# Reshaping a nanobody against a RelE/ParE family toxin

An aspartate sits on a helix among alanines and a leucine, a negative charge beside a largely nonpolar patch. It marks the site studied here, on a type II toxin-antitoxin system RelE/ParE family toxin from an unclassified Brevundimonas. The binder is a nanobody.

Target sequence: MEIASIRHKALRQFAETGRSKGLPAALVGRLTNILAYIDAIATEDELLFPPNFGAHRLTGDRAGVWSLVLTRNWRLTFRVTPDLEIEDMDLEDYH

Starting nanobody: QVQLVESGGGLVQPGRSLRLSCAASGYTFYFRTMAWYRQAPGKQRELVASILFDGSADYADSVKGRFTISRDNGKNTVYLQMNSLKPEDTAVYYCNVPSGRYWGQGTQVTVSS

Predicted structure:
């Protein structure tokens, strides 16, 4: 699936160049695996197949937003459009 | 959007080599898988080779040992080194993002005596 927009500046640089400056070092390996997986999939439901991603849709005011677990306190969040593009990808700190 | 531009095709004798290039422009994604496809006249388009962002490559059986896919992520460019070319390799070669979203215009390779 195509990633159309990334809100987090350091994550956007990482996705575009592979340079990880400005990211917590503990997230880099997991972000690499998730980003490569997202590129390889063709459908939204494939986000659920890796059990270790902890992927789920948020509810309430954030209904329709996907959340993937990076660490205990960090999440990767984004929306998927009807055209199967990923938008507003962001890193969220849940401390 | 991504644009893909292939180059390096031509007419060569059997047993010779060519190197194809594919330059990607527009939105870039470092972790993107890239592929080469080919289509001979009257045949369906077929996968030739694919390469992951880390350089891990896979090949069609018909080209294993003769063709090498490589990439330069700093230049957003993927290559196909084609050695020991055969008349059966005659086709239009297309650069592709494997999600099926982006195709180049193609470059003609003709292997003929």
């Amino acid at each position: 699936m195509e990633i159309a927009s990334i809100r987090h500046k350091a994550l956007r640089q990482f996705a575009e160049t592979g340079r990880s400056k400005g990211l917590p070092a503990a997230l880099v390996g997991r972000l690499t695996n998730i980003l490569a997986y997202i590129d390889a999939i063709a459908t939204e439901d494939e986000l659920l197949f890796p059990p270790n991603f902890g992927a789920h849709r948020l509810t309430g005011d954030r209904a329709g937003v996907w959340s993937l677990v990076l660490t205990r306190n960090w999440r990767l969040t984004f929306r998927v459009t009807p055209d199967l593009e990923i938008e507003d990808m962001d890193l969220e700190d849940y401390h | 959007q991504v644009q893909l531009v292939e180059s390096g095709g031509g007419l060569v004798q059997p047993g010779r080599s060519l190197r194809l290039s594919c330059a990607a422009s527009g939105y870039t994604f470092y972790f993107r898988t890239m592929a080469w496809y080919r289509q001979a006249p009257g045949k369906q388009r077929e996968l030739v080779a694919s390469i992951l962002f880390d350089g891990s490559a896979d090949y069609a059986d018909s080209v294993k040992g003769r063709f090498t896919i490589s990439r330069d992520n700093g230049k957003n460019t993927v290559y196909l080194q084609m050695n020991s070319l055969k008349p059966e390799d005659t086709a239009v070669y297309y650069c592709n993002v494997p999600s099926g979203r982006y195709w180049g215009q193609g470059t003609q390779v003709t292997v003929s005596s």

Every structure and outcome below is computed, and none rests on a binding measurement. Residues are numbered sequentially along each chain, without an antibody numbering scheme.

At the start, the binder's CDR1 loop makes most of the contacts. Its F29 and F31 lie against the target's A15 and L35, while its R32 and T33 meet that aspartate, D39. Each candidate makes changes to the binder and is compared with the reference, the best design so far.

## Y30W

What happens when tyrosine in CDR1 grows into tryptophan?

Prediction: The candidate ranks about level, and the starting design remains the reference. Y30 makes a backbone hydrogen bond with the target's A15 and rests against T17 and G18. W30 instead bonds to the backbone of the target's F14 and covers F14, G18 and T32. Meanwhile the binder's Y27 loses its bond to the target's I3 backbone, so gains and losses may cancel.

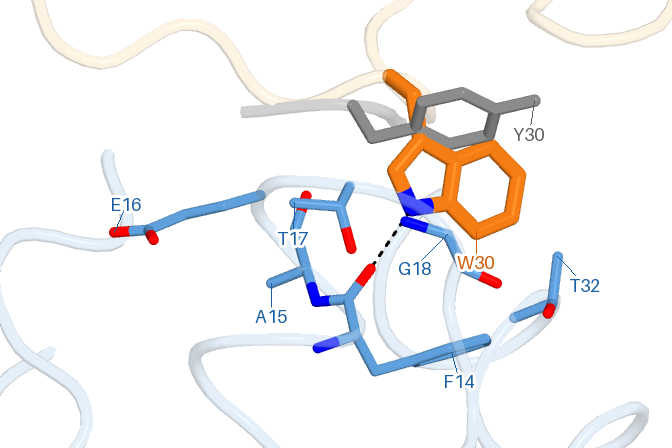
Y30W near the target's F14, A15, G18 and T32, with the old side chain gray, the new one orange and target residues blue. Dashes in these pictures mark polar contacts in a single prediction; some don't hold up in repeat predictions, and the text doesn't count them.

## Y30M/F31V

How does CDR1 fare with methionine and valine in place of neighboring aromatics?

Prediction: It ranks far lower, with no reliable placement on the target. The original F31 spans the target's F14, A15, T32, L35 and A36, a surface valine is probably too short to cover. Y30 loses its ring too, so neither change can be blamed alone.

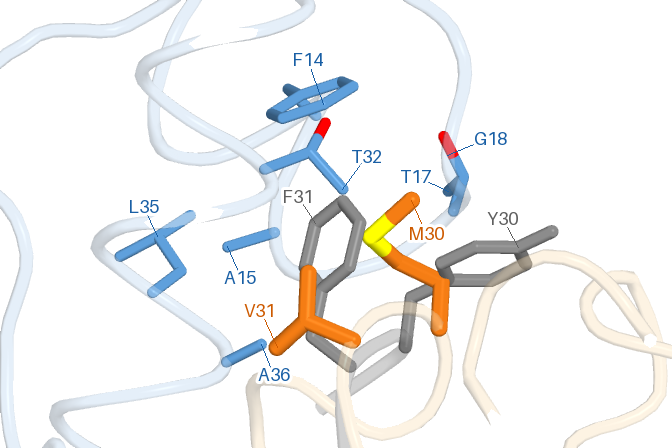
Y30M/F31V with the target's F14, A15, G18, L35 and A36.

## Y30W/F53H

What if tryptophan in CDR1 comes with histidine in CDR2?

Prediction: This pair ranks higher and becomes the reference. The binder shifts, and W30 hydrogen-bonds to the backbones of the target's F14 and A15 while lying against both, plus G18 and T32. Where F53 touched the target's T32 and A36, the smaller, more polar H53 keeps only A36. Since Y30W alone makes little difference, histidine appears to help in its company, perhaps by letting the tryptophan settle.

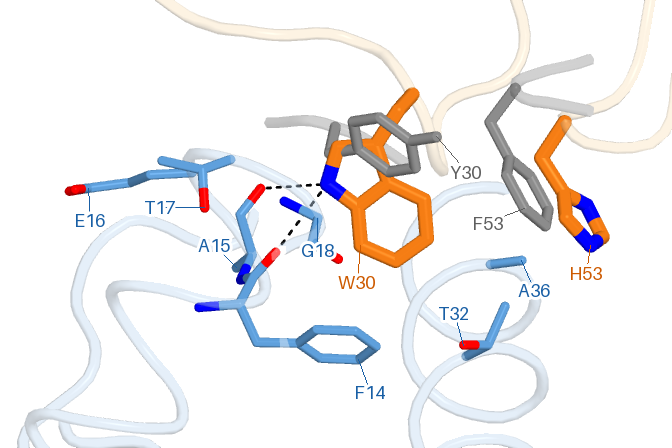
Y30W/F53H beside the target's F14, A15, T32 and A36.

## P98I

What comes of exchanging a CDR3 proline for isoleucine?

Prediction: The candidate ranks far higher and takes over as the reference, carrying Y30W/F53H with it. P98 has no lasting contact, whereas I98 rests on the target's A40, a natural nonpolar partner. The binder's R101 gains a salt bridge to the target's E2, and H53 moves from the target's A36 to T32, though the binder's T33 loses its backbone bond to D39. Both the new packing and release from proline's backbone constraint may contribute.

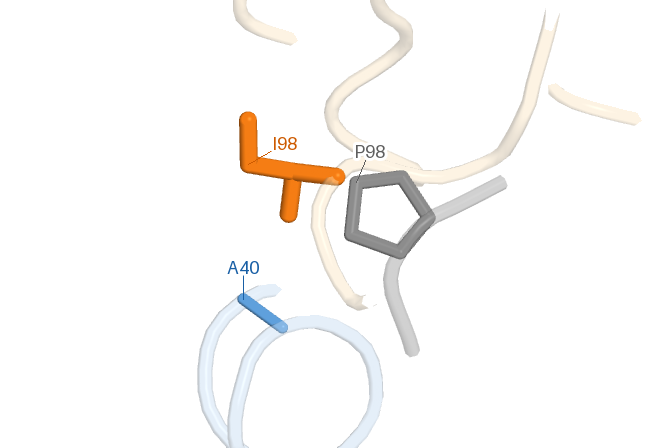
P98I at the target's A40, with the old binder laid onto the new pose.

## S99A

How does the design respond when a CDR3 serine becomes alanine?

Prediction: It ranks far lower, and its binding geometry becomes uncertain. S99 only grazes the target's D39, A40 and I41, so direct contacts do not explain the drop. Its hydroxyl might help shape the loop.

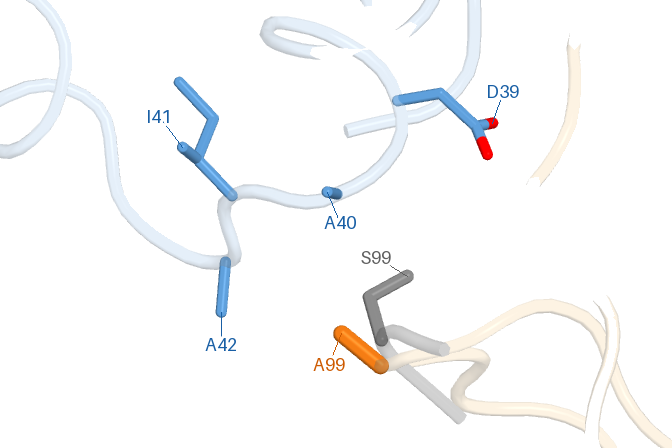
S99A near the target's D39, A40 and I41.

## T28N/R32Y

What do asparagine and tyrosine do at these CDR1 positions?

Prediction: Together they rank far lower. The binder's R32 forms salt bridges with the target's E2 and D39. Y32 still touches D39 and bonds to the target's I3 backbone, but has no positive charge to offer. N28 gives up threonine's faint contact with the target's A15 and E16, and the binder shifts, taking I98 off A40. Lost charge pairing is a plausible cause, though the pair does not isolate it.

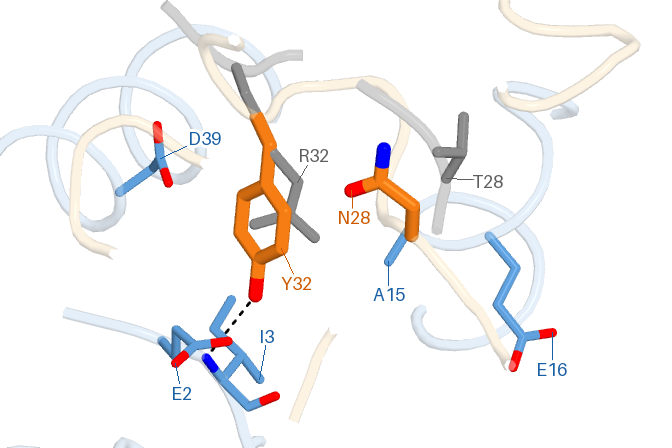
T28N/R32Y with the target's E2, I3, A15, E16 and D39.

## W30Q

What follows if glutamine replaces the CDR1 tryptophan?

Prediction: The design ranks far lower and finds no dependable pose. Glutamine can donate hydrogen bonds, as W30 does near the target's F14 and A15, but lacks the broad face that covers F14, G18 and T32. Bonding ability alone seems insufficient.

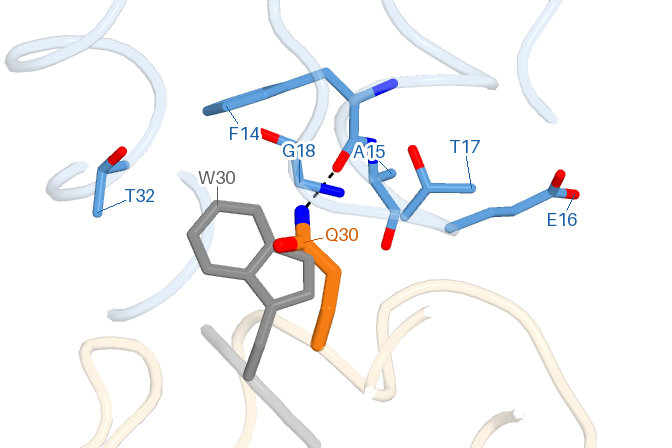
W30Q beside the target's F14, A15, G18 and T32.

## W30S

And with serine at that position?

Prediction: Serine also ranks far lower, leaving the complex poorly defined. Its short side chain probably cannot reach across the target surface from F14 to T32, which again suggests a role for a large ring.

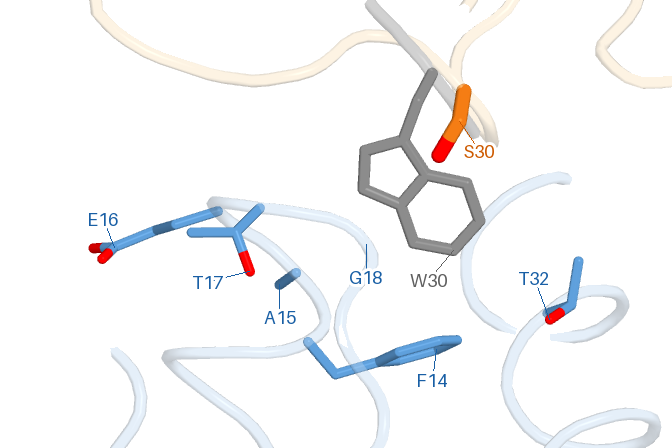
W30S with the target's F14, A15, G18 and T32.

## R32Y

What does this CDR1 tyrosine do on its own?

Prediction: Alone, it ranks far lower, and no trustworthy pose emerges. The binder keeps T28 this time, so replacing R32 is enough to cause a large drop. The likely reason is that neutral tyrosine cannot reproduce the salt bridges to the target's E2 and D39.

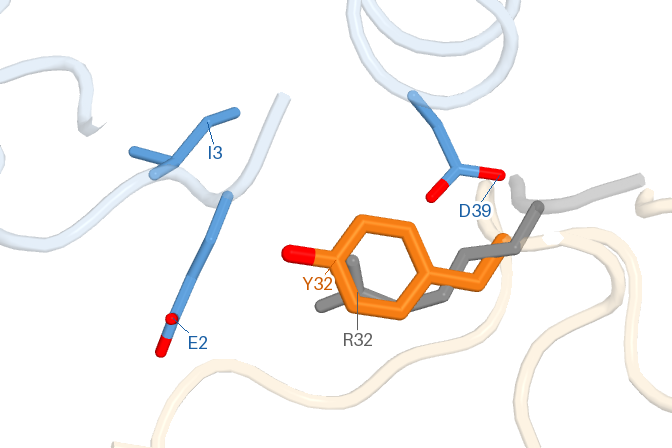
R32Y near the target's E2, I3 and D39.

## R101I

How does isoleucine compare with arginine in CDR3?

Prediction: Isoleucine ranks far lower. R101 forms salt bridges with the target's E2 and D39 and bonds to the D39 backbone, while I101 makes no persistent contact. The binder's Y27, R32 and Y102 also lose their polar links to E2, and a new bond from its S99 to the D39 backbone does not make up for them. R101 appears to organize a network around the two acids.

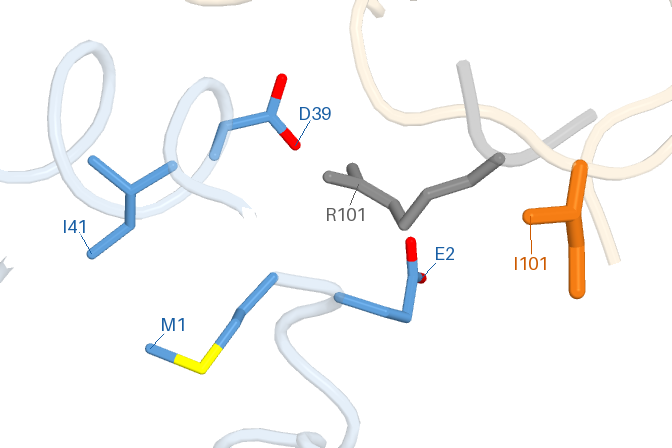
R101I with the target's M1, E2, D39 and I41.

## I98V

What is the effect of trimming the CDR3 isoleucine to valine?

Prediction: The two rank about the same, and the reference keeps I98. Valine still rests against the target's A40. Either branched, nonpolar side chain seems sufficient for so small a partner.

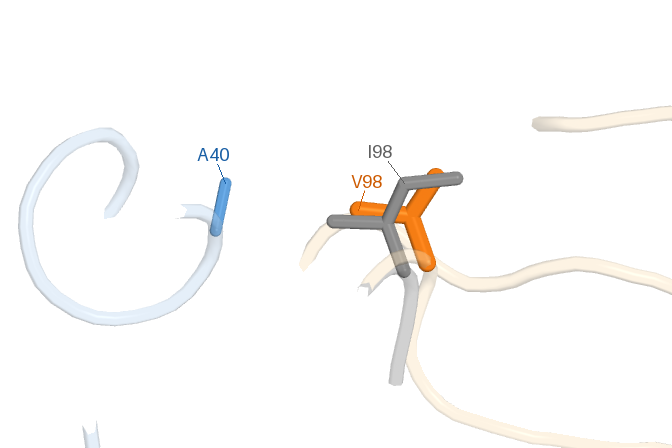
I98V at the target's A40.

## F31M

What happens with methionine in place of this CDR1 phenylalanine?

Prediction: The candidate ranks far lower, with no convincing docked arrangement. In the reference, F31 nestles among the target's I3, A15, L35 and D39. Methionine is hydrophobic too, so the result suggests that the ring's flat, rigid shape matters.

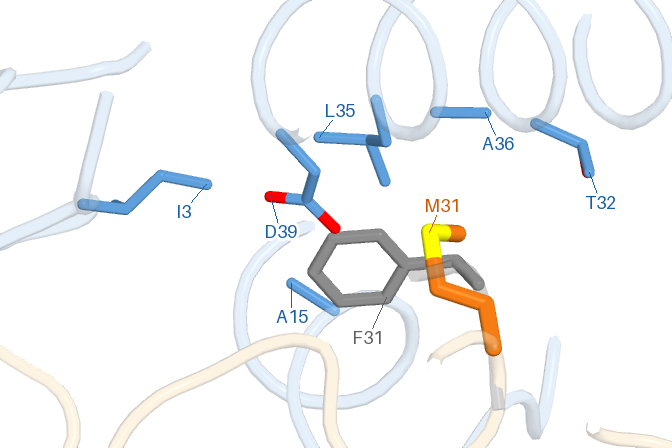
F31M among the target's I3, A15, L35 and D39.

## T28I

How does a swap of threonine for isoleucine play out in CDR1?

Prediction: It ranks far lower. T28 brushes the target's A15 and E16, and I28 brushes only E16, too small a difference to explain the result. Elsewhere, the binder's Y27 loses its bond to the target's E2, and R101 its bond to the D39 backbone, hinting at an indirect disturbance.

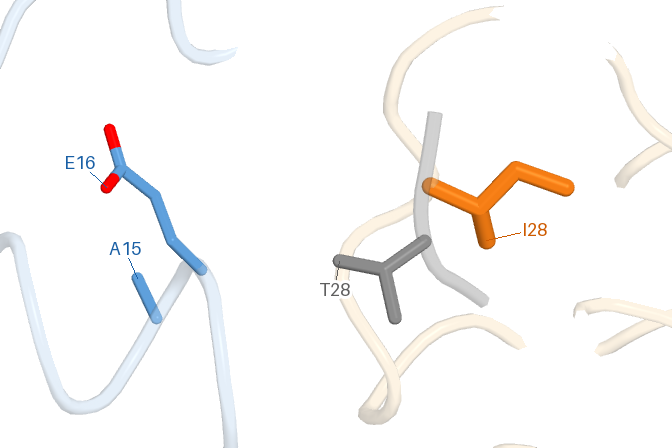
T28I near the target's A15 and E16.

## W30Y/H53F

What if these CDR1 and CDR2 positions return to their starting residues?

Prediction: The reversal ranks far lower and cannot be placed with confidence. It removes W30, which bonds to the target's F14 and A15, and H53, which touches the target's T32. What remains is the starting design plus P98I, so the benefit of isoleucine appears to depend on one or both earlier changes.

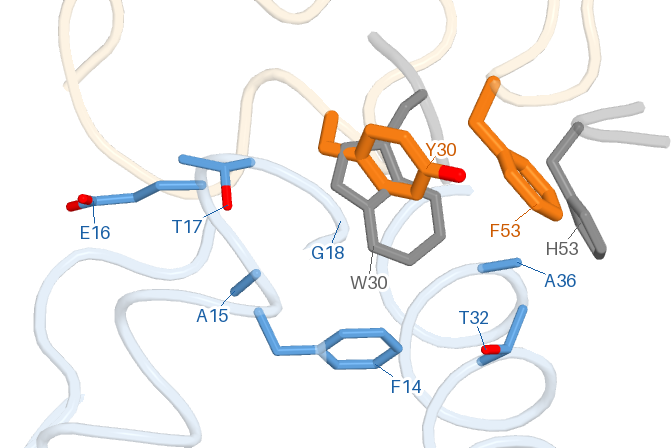
W30Y/H53F with the target's F14, A15, T32 and A36.

## F31H/R101L

What results from histidine in CDR1 together with leucine in CDR3?

Prediction: This combination ranks far lower, its pose unresolved. Histidine offers a more polar ring than F31 to the target's I3, A15 and L35, and leucine cannot pair with E2 and D39 as R101 does. Other single changes at each position also rank far lower, so either could be responsible.

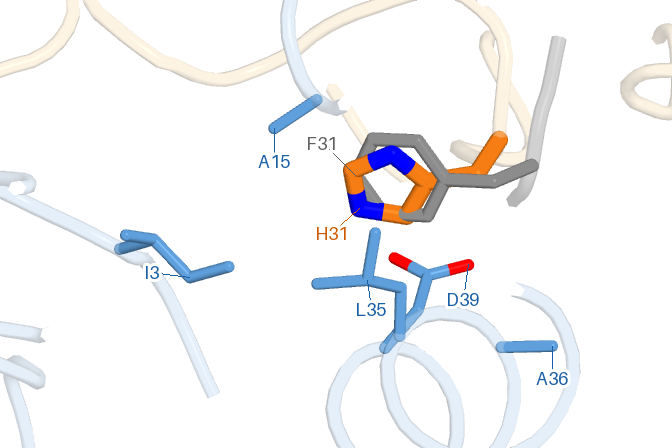
F31H beside the target's I3, A15, L35 and D39.

## V97Y

What does tyrosine bring in place of a CDR3 valine?

Prediction: The candidate ranks far lower. V97 only skims the target's D39, whereas Y97 gains a hydrogen bond to E2. However, the binder's Y27 loses its own bond to E2, and R101 loses its packing there and its bond to the D39 backbone. The added bulk may disrupt more than the new bond repays.

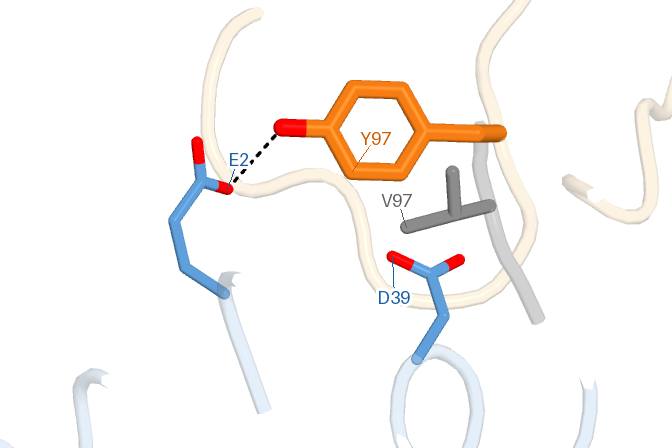
V97Y near the target's E2 and D39.

## V97L

And if that valine becomes leucine?

Prediction: Leucine ranks far lower as well. L97 has no stable contact with the target, and the binder's Y27 and R101 lose their hydrogen bond and salt bridge to E2, although S99 gains a bond to the D39 backbone. Both larger residues disturb the same partners, suggesting that compact valine supports their arrangement.

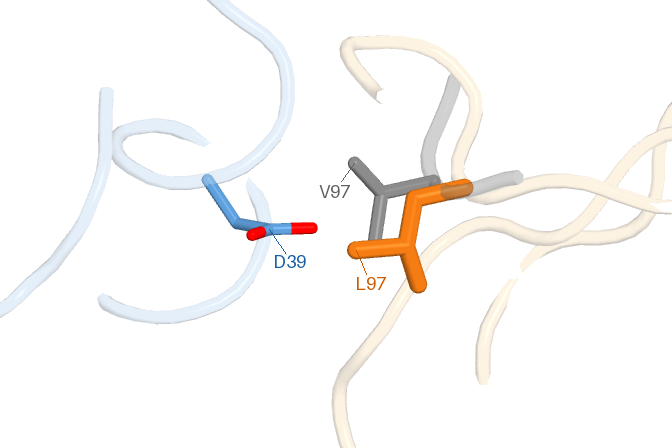
V97L near the target's D39.

## W30Y/T33R

How do tyrosine and arginine fare at these CDR1 positions?

Prediction: The pair ranks far lower and yields no credible pose. Tyrosine replaces the larger ring that bonds to the target's F14 and A15, while a long arginine replaces a threonine in only light contact with D39. The nearby acid might seem to suit arginine, but its effect cannot be separated from the loss of W30.

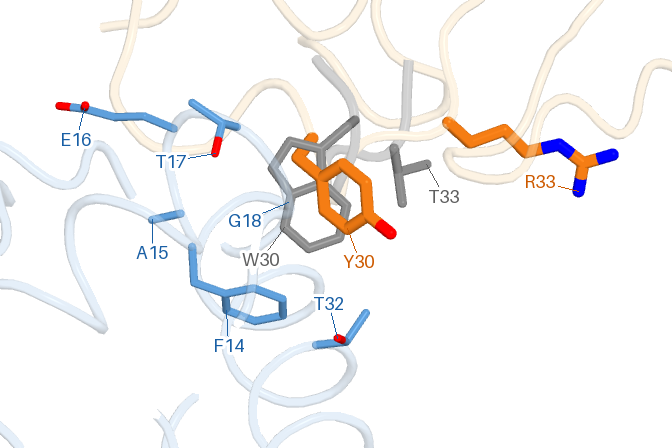
W30Y/T33R with the target's F14, A15, G18 and T32.

## The resulting design

The best design overall carries Y30W/F53H/P98I. It ranks far higher than the start, and its interface is predicted with confidence.

Final nanobody: QVQLVESGGGLVQPGRSLRLSCAASGYTFWFRTMAWYRQAPGKQRELVASILHDGSADYADSVKGRFTISRDNGKNTVYLQMNSLKPEDTAVYYCNVISGRYWGQGTQVTVSS

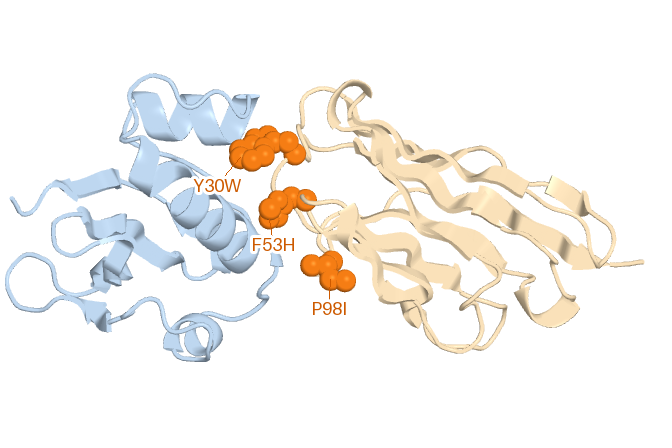
The whole final complex, with the target pale blue, the binder pale orange and the side chains that differ from the start as orange spheres.

## What this target wants

The predictions favor aromatic coverage next to charge pairing. At binder position 30, they favor tryptophan, lying across the target's F14, G18 and T32 and bonding to exposed backbone, with histidine at binder position 53 as its companion. At position 31, they favor phenylalanine against the target's I3, A15, L35 and D39.

For the target's acidic E2 and D39, the favored partners are arginines at binder positions 32 and 101, with the binder's Y27 and Y102 adding hydrogen bonds to E2. Alongside these, isoleucine or valine at position 98 suits the target's A40.

The predictions argue against smaller or nonaromatic residues at binder positions 30 and 31, neutral replacements for either arginine, and extra bulk at position 97. They also favor keeping the binder's T28 and S99: both have little direct contact, yet the single changes tried there rank far lower.